# A nanobody against the helical face of an IS200-like protein

The target is a bacterial transposase IS200-like domain-containing protein.

Target sequence: MPGPLHFSRRNLPHFRLDGASYFITWRLHPTQKELSETERDGVVAILRRFEGHRYRLHGYVVMNDHVHVMVEAVEPWRLHQILHSWKSFSAYTLQRRYGRLGSVWQDESFDRVIRDEAEYAEKRTYILNNPAKRWPNMAGYPWVWAVGE

Starting nanobody (VHH): EVQLQASGGGLVQAGGSLRLSCAASGRTFDIVETAWFRQAPGKEREFVTAIQLIVDFTSYTDSVKGRFTISRDNAKNTVYLEMNSLKPEDTAVYYCATRDLDSISPDYEVKDFDYWGQGTQVTVSS

Predicted structure:
């Protein structure tokens, strides 16, 4: 059910014209060591590779052991294809370049349709604040971004 | 459609060097990895080396490590293979191939690559 478009038409153009946006989370397999800084660079590069062509990113954070993304699929691509490609290619990269063994990511991923402006703002804020919540004394976390930053 | 043009082959004496080029044209935006394969007479086409274009890393088959170097020039949509210390057993037709994100796998098999160039002959004499 769409949110109150009257209040938020200028703030939610993506819901009206570009299709549904999703909030997605996936996690490292419990057997894996935390992602290094260079590994997080690689995951960000993979997330950004087809931005504007297969999907439009609204935000992301690559944490030490999990990833959150706000994303809008672009036709004809579907969310599950995009997520599968991100997880498959990043697992391949982590295994081949960084020597990881076994399953890199947990098989399960969580996704949720973002239905209105309030939920969009909540998830955007959640993504942007995630590093400070985890590491309150860290200055500048490079692997986080959202539209309007 | 992606079109690939492989060039730079030739005849060289053992210990010599050659530089191969693989120029890509067409819908090159989707390319995420470029590889070189080779096929000696009577043998199956085999993997030689690859370069991943997103995180910029390379893979080599054991027999060429330390002698061959793969590199890229994104402005020209071209991948290079510098072959040094060439041996007669490097004699083969060399093919470049590319794959997109949806074809990525841990394997470097012929079936895993989407587009192929025509080969360029490398002959290394004793």

The site is mostly helical. The target's I46, F50, F89 and Y92 offer a nonpolar and aromatic surface, accompanied by the positive charges of R49, R54, R96 and R97. All three of the nanobody's binding loops, CDR1 to CDR3, reach it.

All structures and binding effects described here are computed, not measured. Each candidate is made from, and compared with, the best design so far, called the parent. Numbering runs sequentially along each chain and follows no antibody scheme.

## 1. V32→W/F57→W

The binder's V32, in CDR1, rests against target F50 and F89, while F57, in CDR2, lies along target Y92, R96 and R97. With tryptophan at both positions, predicted affinity decreases sharply. No reliable bound structure emerges. The larger rings may not fit, although either substitution could be responsible.

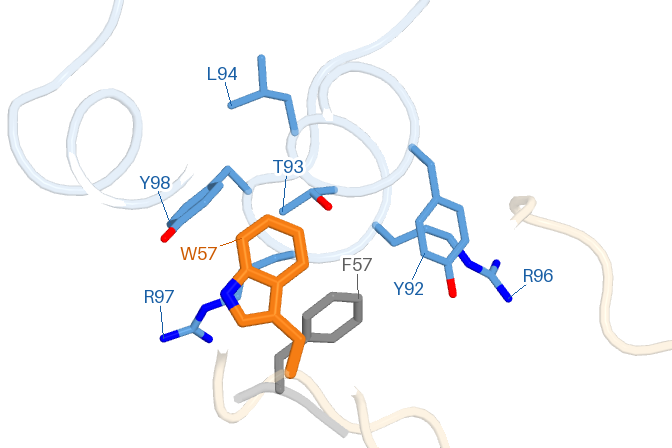
F57→W overlaid on the parent's pose near target Y92, R96 and R97, with the old side chain gray, the new one orange and target residues blue. In every panel, a dashed line is a polar contact in that particular model; some don't hold up in repeat predictions, and the text doesn't count them.

## 2. I31→T/E33→R

In CDR1, I31 makes a backbone hydrogen bond with target R49, and E33 hydrogen-bonds to target Y92. The candidate comes out behind in the prediction, and its placement is uncertain. Reversing a negative charge near an arginine-rich site is a plausible cost, but the threonine may also contribute.

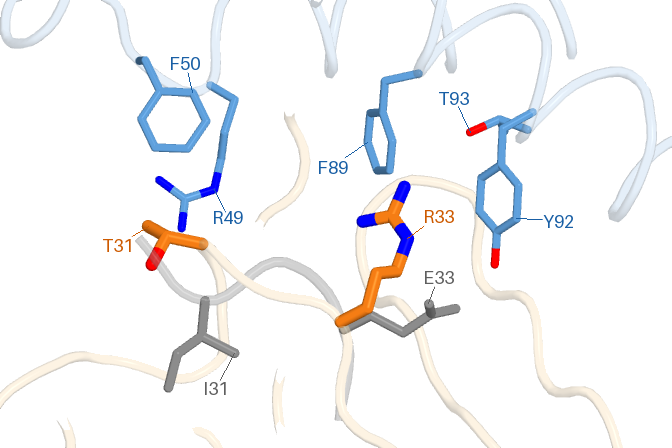
I31→T/E33→R laid onto the parent's pose, with target R49, F50, F89 and Y92.

## 3. Y108→R

Y108, in CDR3, hydrogen-bonds to target Y92 and R96 and leans against the latter. Predicted binding is essentially unchanged, and the parent stays. Arginine keeps the bond to Y92 and the packing against R96, though it loses the other bond and brings like charges together. Its flat guanidinium group may stand in for the ring.

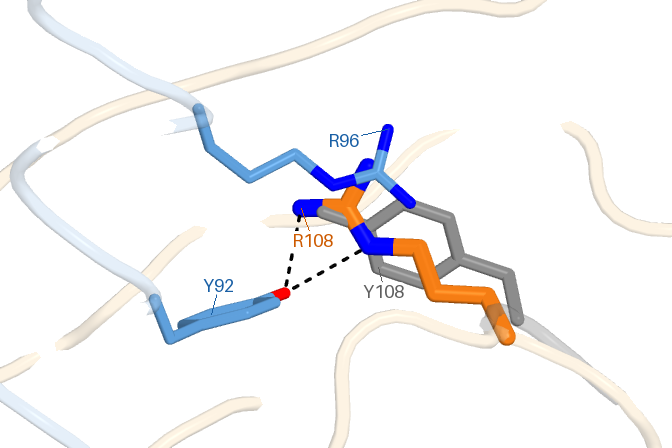
Y108→R beside target Y92 and R96.

## 4. S105→L

S105, in CDR3, only grazes target Y92. Leucine here is predicted to impair binding, and the complex cannot be modelled with confidence. So slight an original contact does not explain the loss; perhaps the loop's shape depends on a small or polar residue.

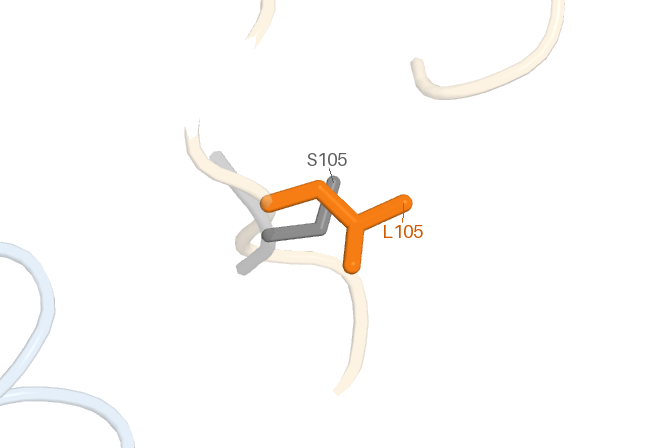
S105→L, with no target residue near enough to be drawn.

## 5. I54→V/Y108→R

The binder's I54, in CDR2, sits among target A45, I46, R49 and F89. Its substitution is paired with that of Y108, the neighbour of target Y92 and R96. Predicted affinity increases, and this candidate becomes the parent.

V54 touches the same residues as isoleucine, R108 behaves as before, and the binder's V55 now reaches target I46. Since Y108→R alone is neutral, the gain probably comes from valine or from the combination. Removing one carbon may let CDR2 settle more comfortably.

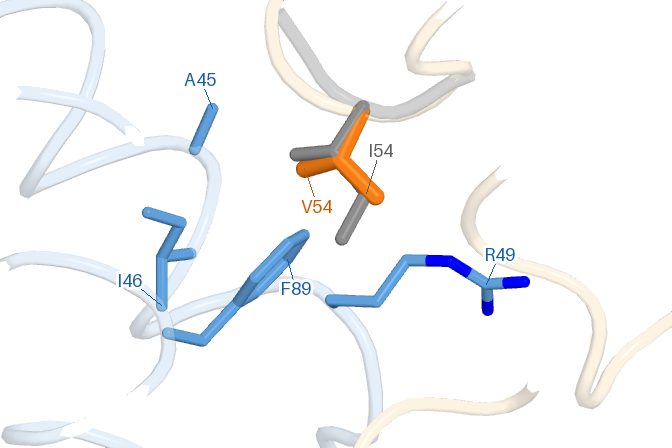
I54→V among target A45, I46, R49 and F89.

## 6. R108→K

The parent's R108 hydrogen-bonds to target Y92 and lies against target R96 despite their like charges. With lysine, predicted affinity is lower. The hydrogen bond survives, but the packing disappears. Tyrosine and arginine both offer a flat group, which suggests that shape matters more than charge here.

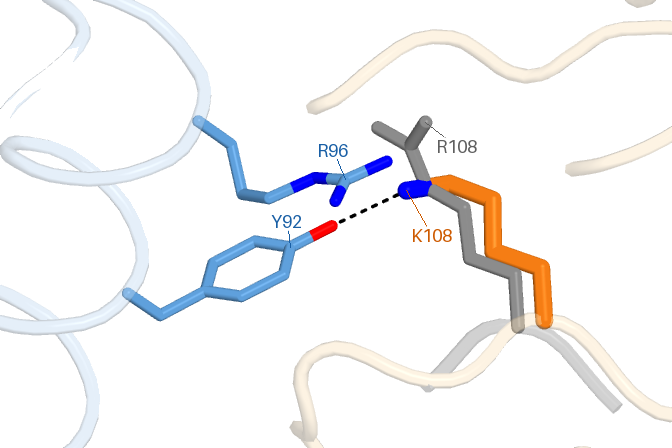
R108→K with target Y92 and R96.

## 7. V55→T/F57→K

In CDR2, V55 touches target G42, I46 and T93, and F57 rests on target R96 and R97. Predicted binding is greatly reduced, with no dependable arrangement of the two chains. Threonine puts a hydroxyl into a packing position, and lysine replaces a ring with a positive charge beside two arginines. Either could account for the loss.

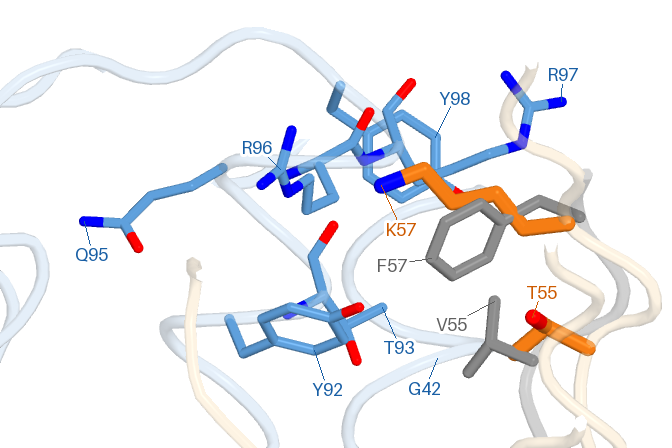
V55→T/F57→K superimposed on the parent's pose, near target G42, T93, R96 and R97.

## 8. F29→D/D30→S

F29, in CDR1, contacts target R49, F50 and H53 and makes a backbone hydrogen bond with R49. Its neighbour D30 merely brushes target R49 and F50. This pair comes out far behind in the prediction, and no convincing complex forms. A carboxylate beside target F50 may be unwelcome, or the loop may need its aspartate at position 30; the two effects are not separated.

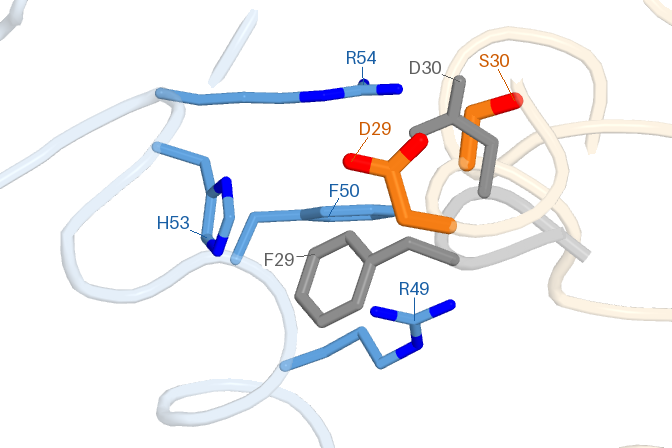
F29→D/D30→S near target R49, F50, H53 and R54.

## 9. Q52→N/D102→E

Q52, in CDR2, lies against target F89 and hydrogen-bonds to target T93. D102, in CDR3, forms a salt bridge with target R54 and a hydrogen bond with target S85. Predicted affinity is much higher, and both substitutions are carried forward.

Both new residues keep these contacts, and the longer E102 also reaches target W77. The binder's D30 gains a salt bridge with target R54. Meanwhile F29 stops packing against target R49, V55 leaves target I46, and R108 loses its bond to target Y92. Changing length while preserving chemistry appears to reseat the interface, though neither substitution can be credited alone.

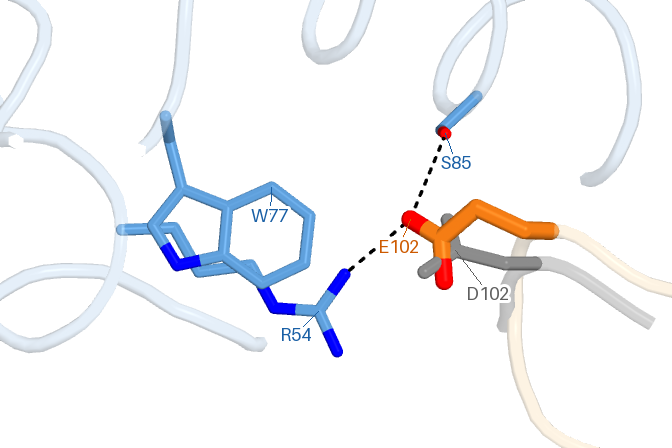
D102→E with target R54, W77 and S85.

## 10. I104→F

I104, in CDR3, sits against target F89 and Y92. Phenylalanine is predicted to improve binding, giving a new parent.

F104 keeps both aromatic neighbours, adds target S88 and makes a backbone hydrogen bond with target H84. The binder's L101 gains a backbone bond with target S85, and R108 recovers its bond to target Y92. In exchange, E102 loses its polar links to target R54 and S85, and P106 its backbone bond with target R96. Broader packing and the new hydrogen bonds seem to outweigh those losses.

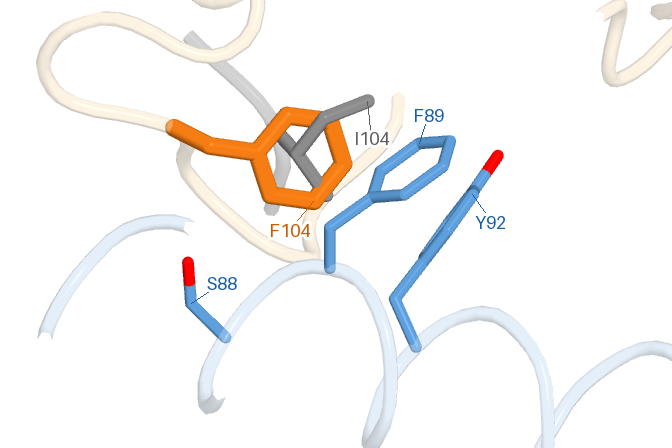
I104→F beside target S88, F89 and Y92.

## 11. F29→S/S103→A

The binder's F29 now touches target F50 and H53 and retains its backbone bond with target R49. S103, in CDR3, has only glancing contact with target H84 and S85. Predicted affinity is about the same, so the parent is retained.

S29 loses the ring's packing but keeps the backbone bond, A103 remains marginal, and E102 gains a hydrogen bond to target Q81. The ring at position 29 thus looks dispensable, unless the other changes compensate for it.

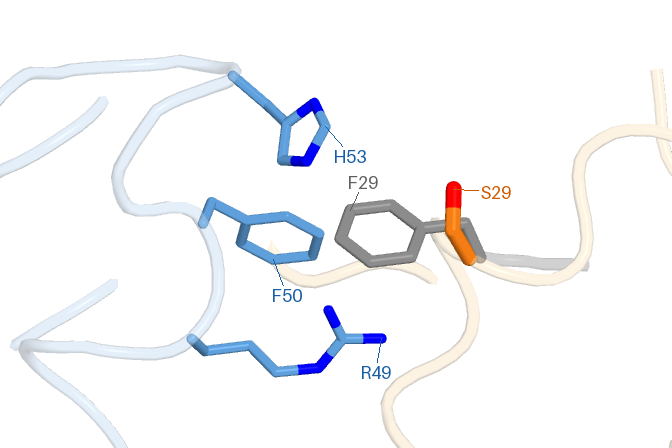
F29→S near target R49, F50 and H53.

## 12. S103→D

Here the binder's S103, at the fringe of target H84 and S85, becomes aspartate. Predicted affinity decreases steeply, and the nanobody has no well-defined position. Because alanine is tolerated in the preceding pair, the missing hydroxyl is an unlikely cause. More probably, a larger, charged group disturbs the loop or loses water without finding a partner.

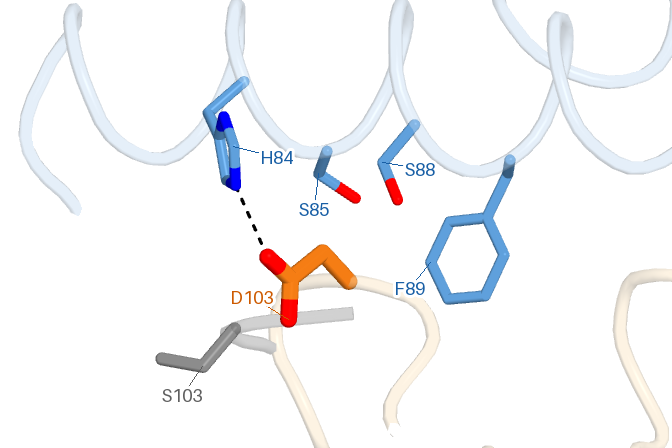
S103→D with target H84, S85, S88 and F89.

## 13. R99→V

In the parent, R99 of CDR3 hydrogen-bonds to target Y92. With valine, predicted binding is strongly reduced. The short side chain makes no lasting contact with the target, and the adjacent D100 loses a salt bridge with target R54. Arginine may therefore both reach the target and hold CDR3 in shape.

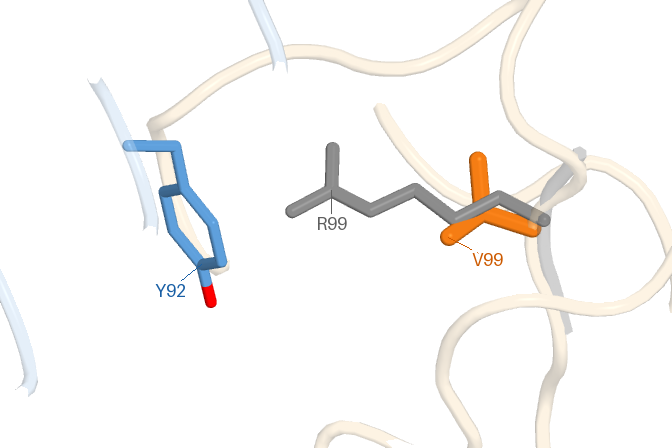
R99→V and target Y92.

## 14. V55→A/F57→A

The binder's V55 meets target G42 and T93, while F57 covers target R96 and R97. The double alanine candidate comes out far behind in the prediction, without a trustworthy bound structure. Shortening both side chains probably strips CDR2 of too much packing surface.

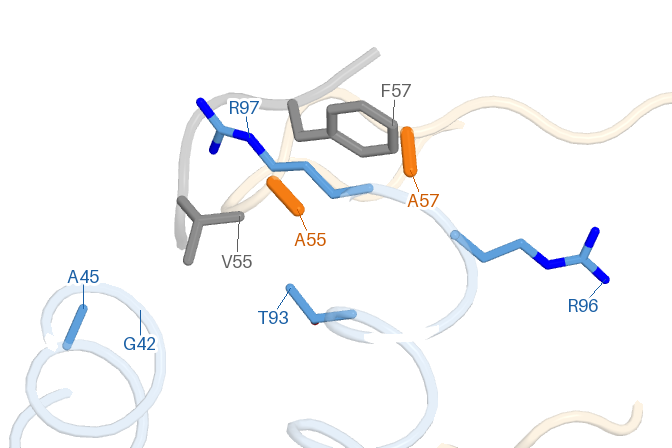
V55→A/F57→A near target G42, T93, R96 and R97.

## 15. V55→A

The binder's V55, against target G42 and T93, is now substituted alone. Predicted affinity is lower, though less severely than with both alanines. A55 only skims target T93 and R97, and F57 picks up contact with T93. Valine's branches apparently fill space that alanine cannot, and the comparison with the double substitution implies that the F57 ring contributes too.

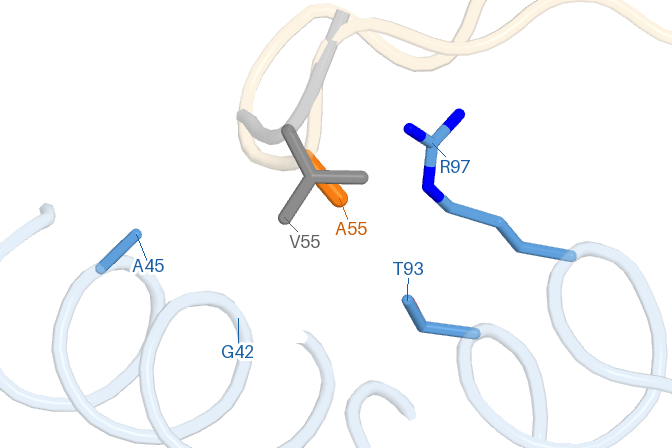
V55→A with target G42, A45, T93 and R97.

## The best design and what the target wants

Candidate 10 is the best overall. It carries Q52→N/I54→V/D102→E/I104→F/Y108→R, its interface is modelled with confidence, and its predicted affinity is far higher than that of the starting nanobody.

Final sequence: EVQLQASGGGLVQAGGSLRLSCAASGRTFDIVETAWFRQAPGKEREFVTAINLVVDFTSYTDSVKGRFTISRDNAKNTVYLEMNSLKPEDTAVYYCATRDLESFSPDREVKDFDYWGQGTQVTVSS

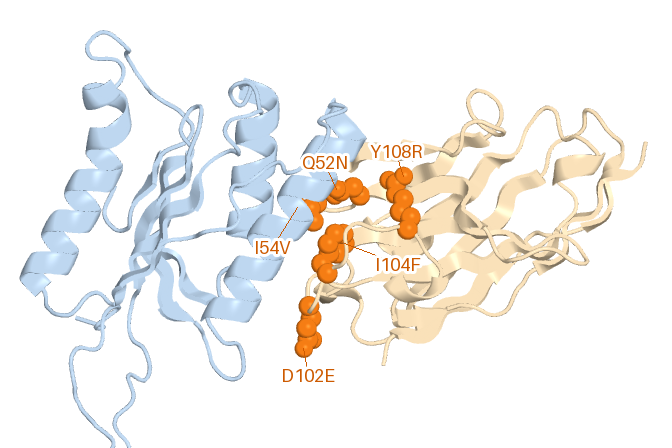
The whole final complex, with the target pale blue, the binder pale orange and the side chains that differ from the start as orange spheres.

The predictions favor well-fitted nonpolar cover for the target's F50, F89 and Y92, supplied by the binder's V32, L101 and an aromatic ring at 104. In CDR2 they favor valines at 54 and 55, with phenylalanine at 57 lying against target R96 and R97.

Polar contacts surround this core. The binder's E33, R99 and R108 hydrogen-bond to target Y92, its D30 and D100 pair with target R54, and positions 29 and 31 make backbone bonds with target R49. Asparagine at binder position 52 and glutamate at 102 are favored as a pair. Position 108 suits a flat group, while 103 and 105 appear best kept small.

The predictions argue against shortening the binder's V55 or R99, and against aspartate at 103, leucine at 105 or lysine at 108. On the evidence of paired substitutions only, they also disfavor tryptophans at 32 and 57, polar residues at 55 and 57, and rearranged charges in CDR1.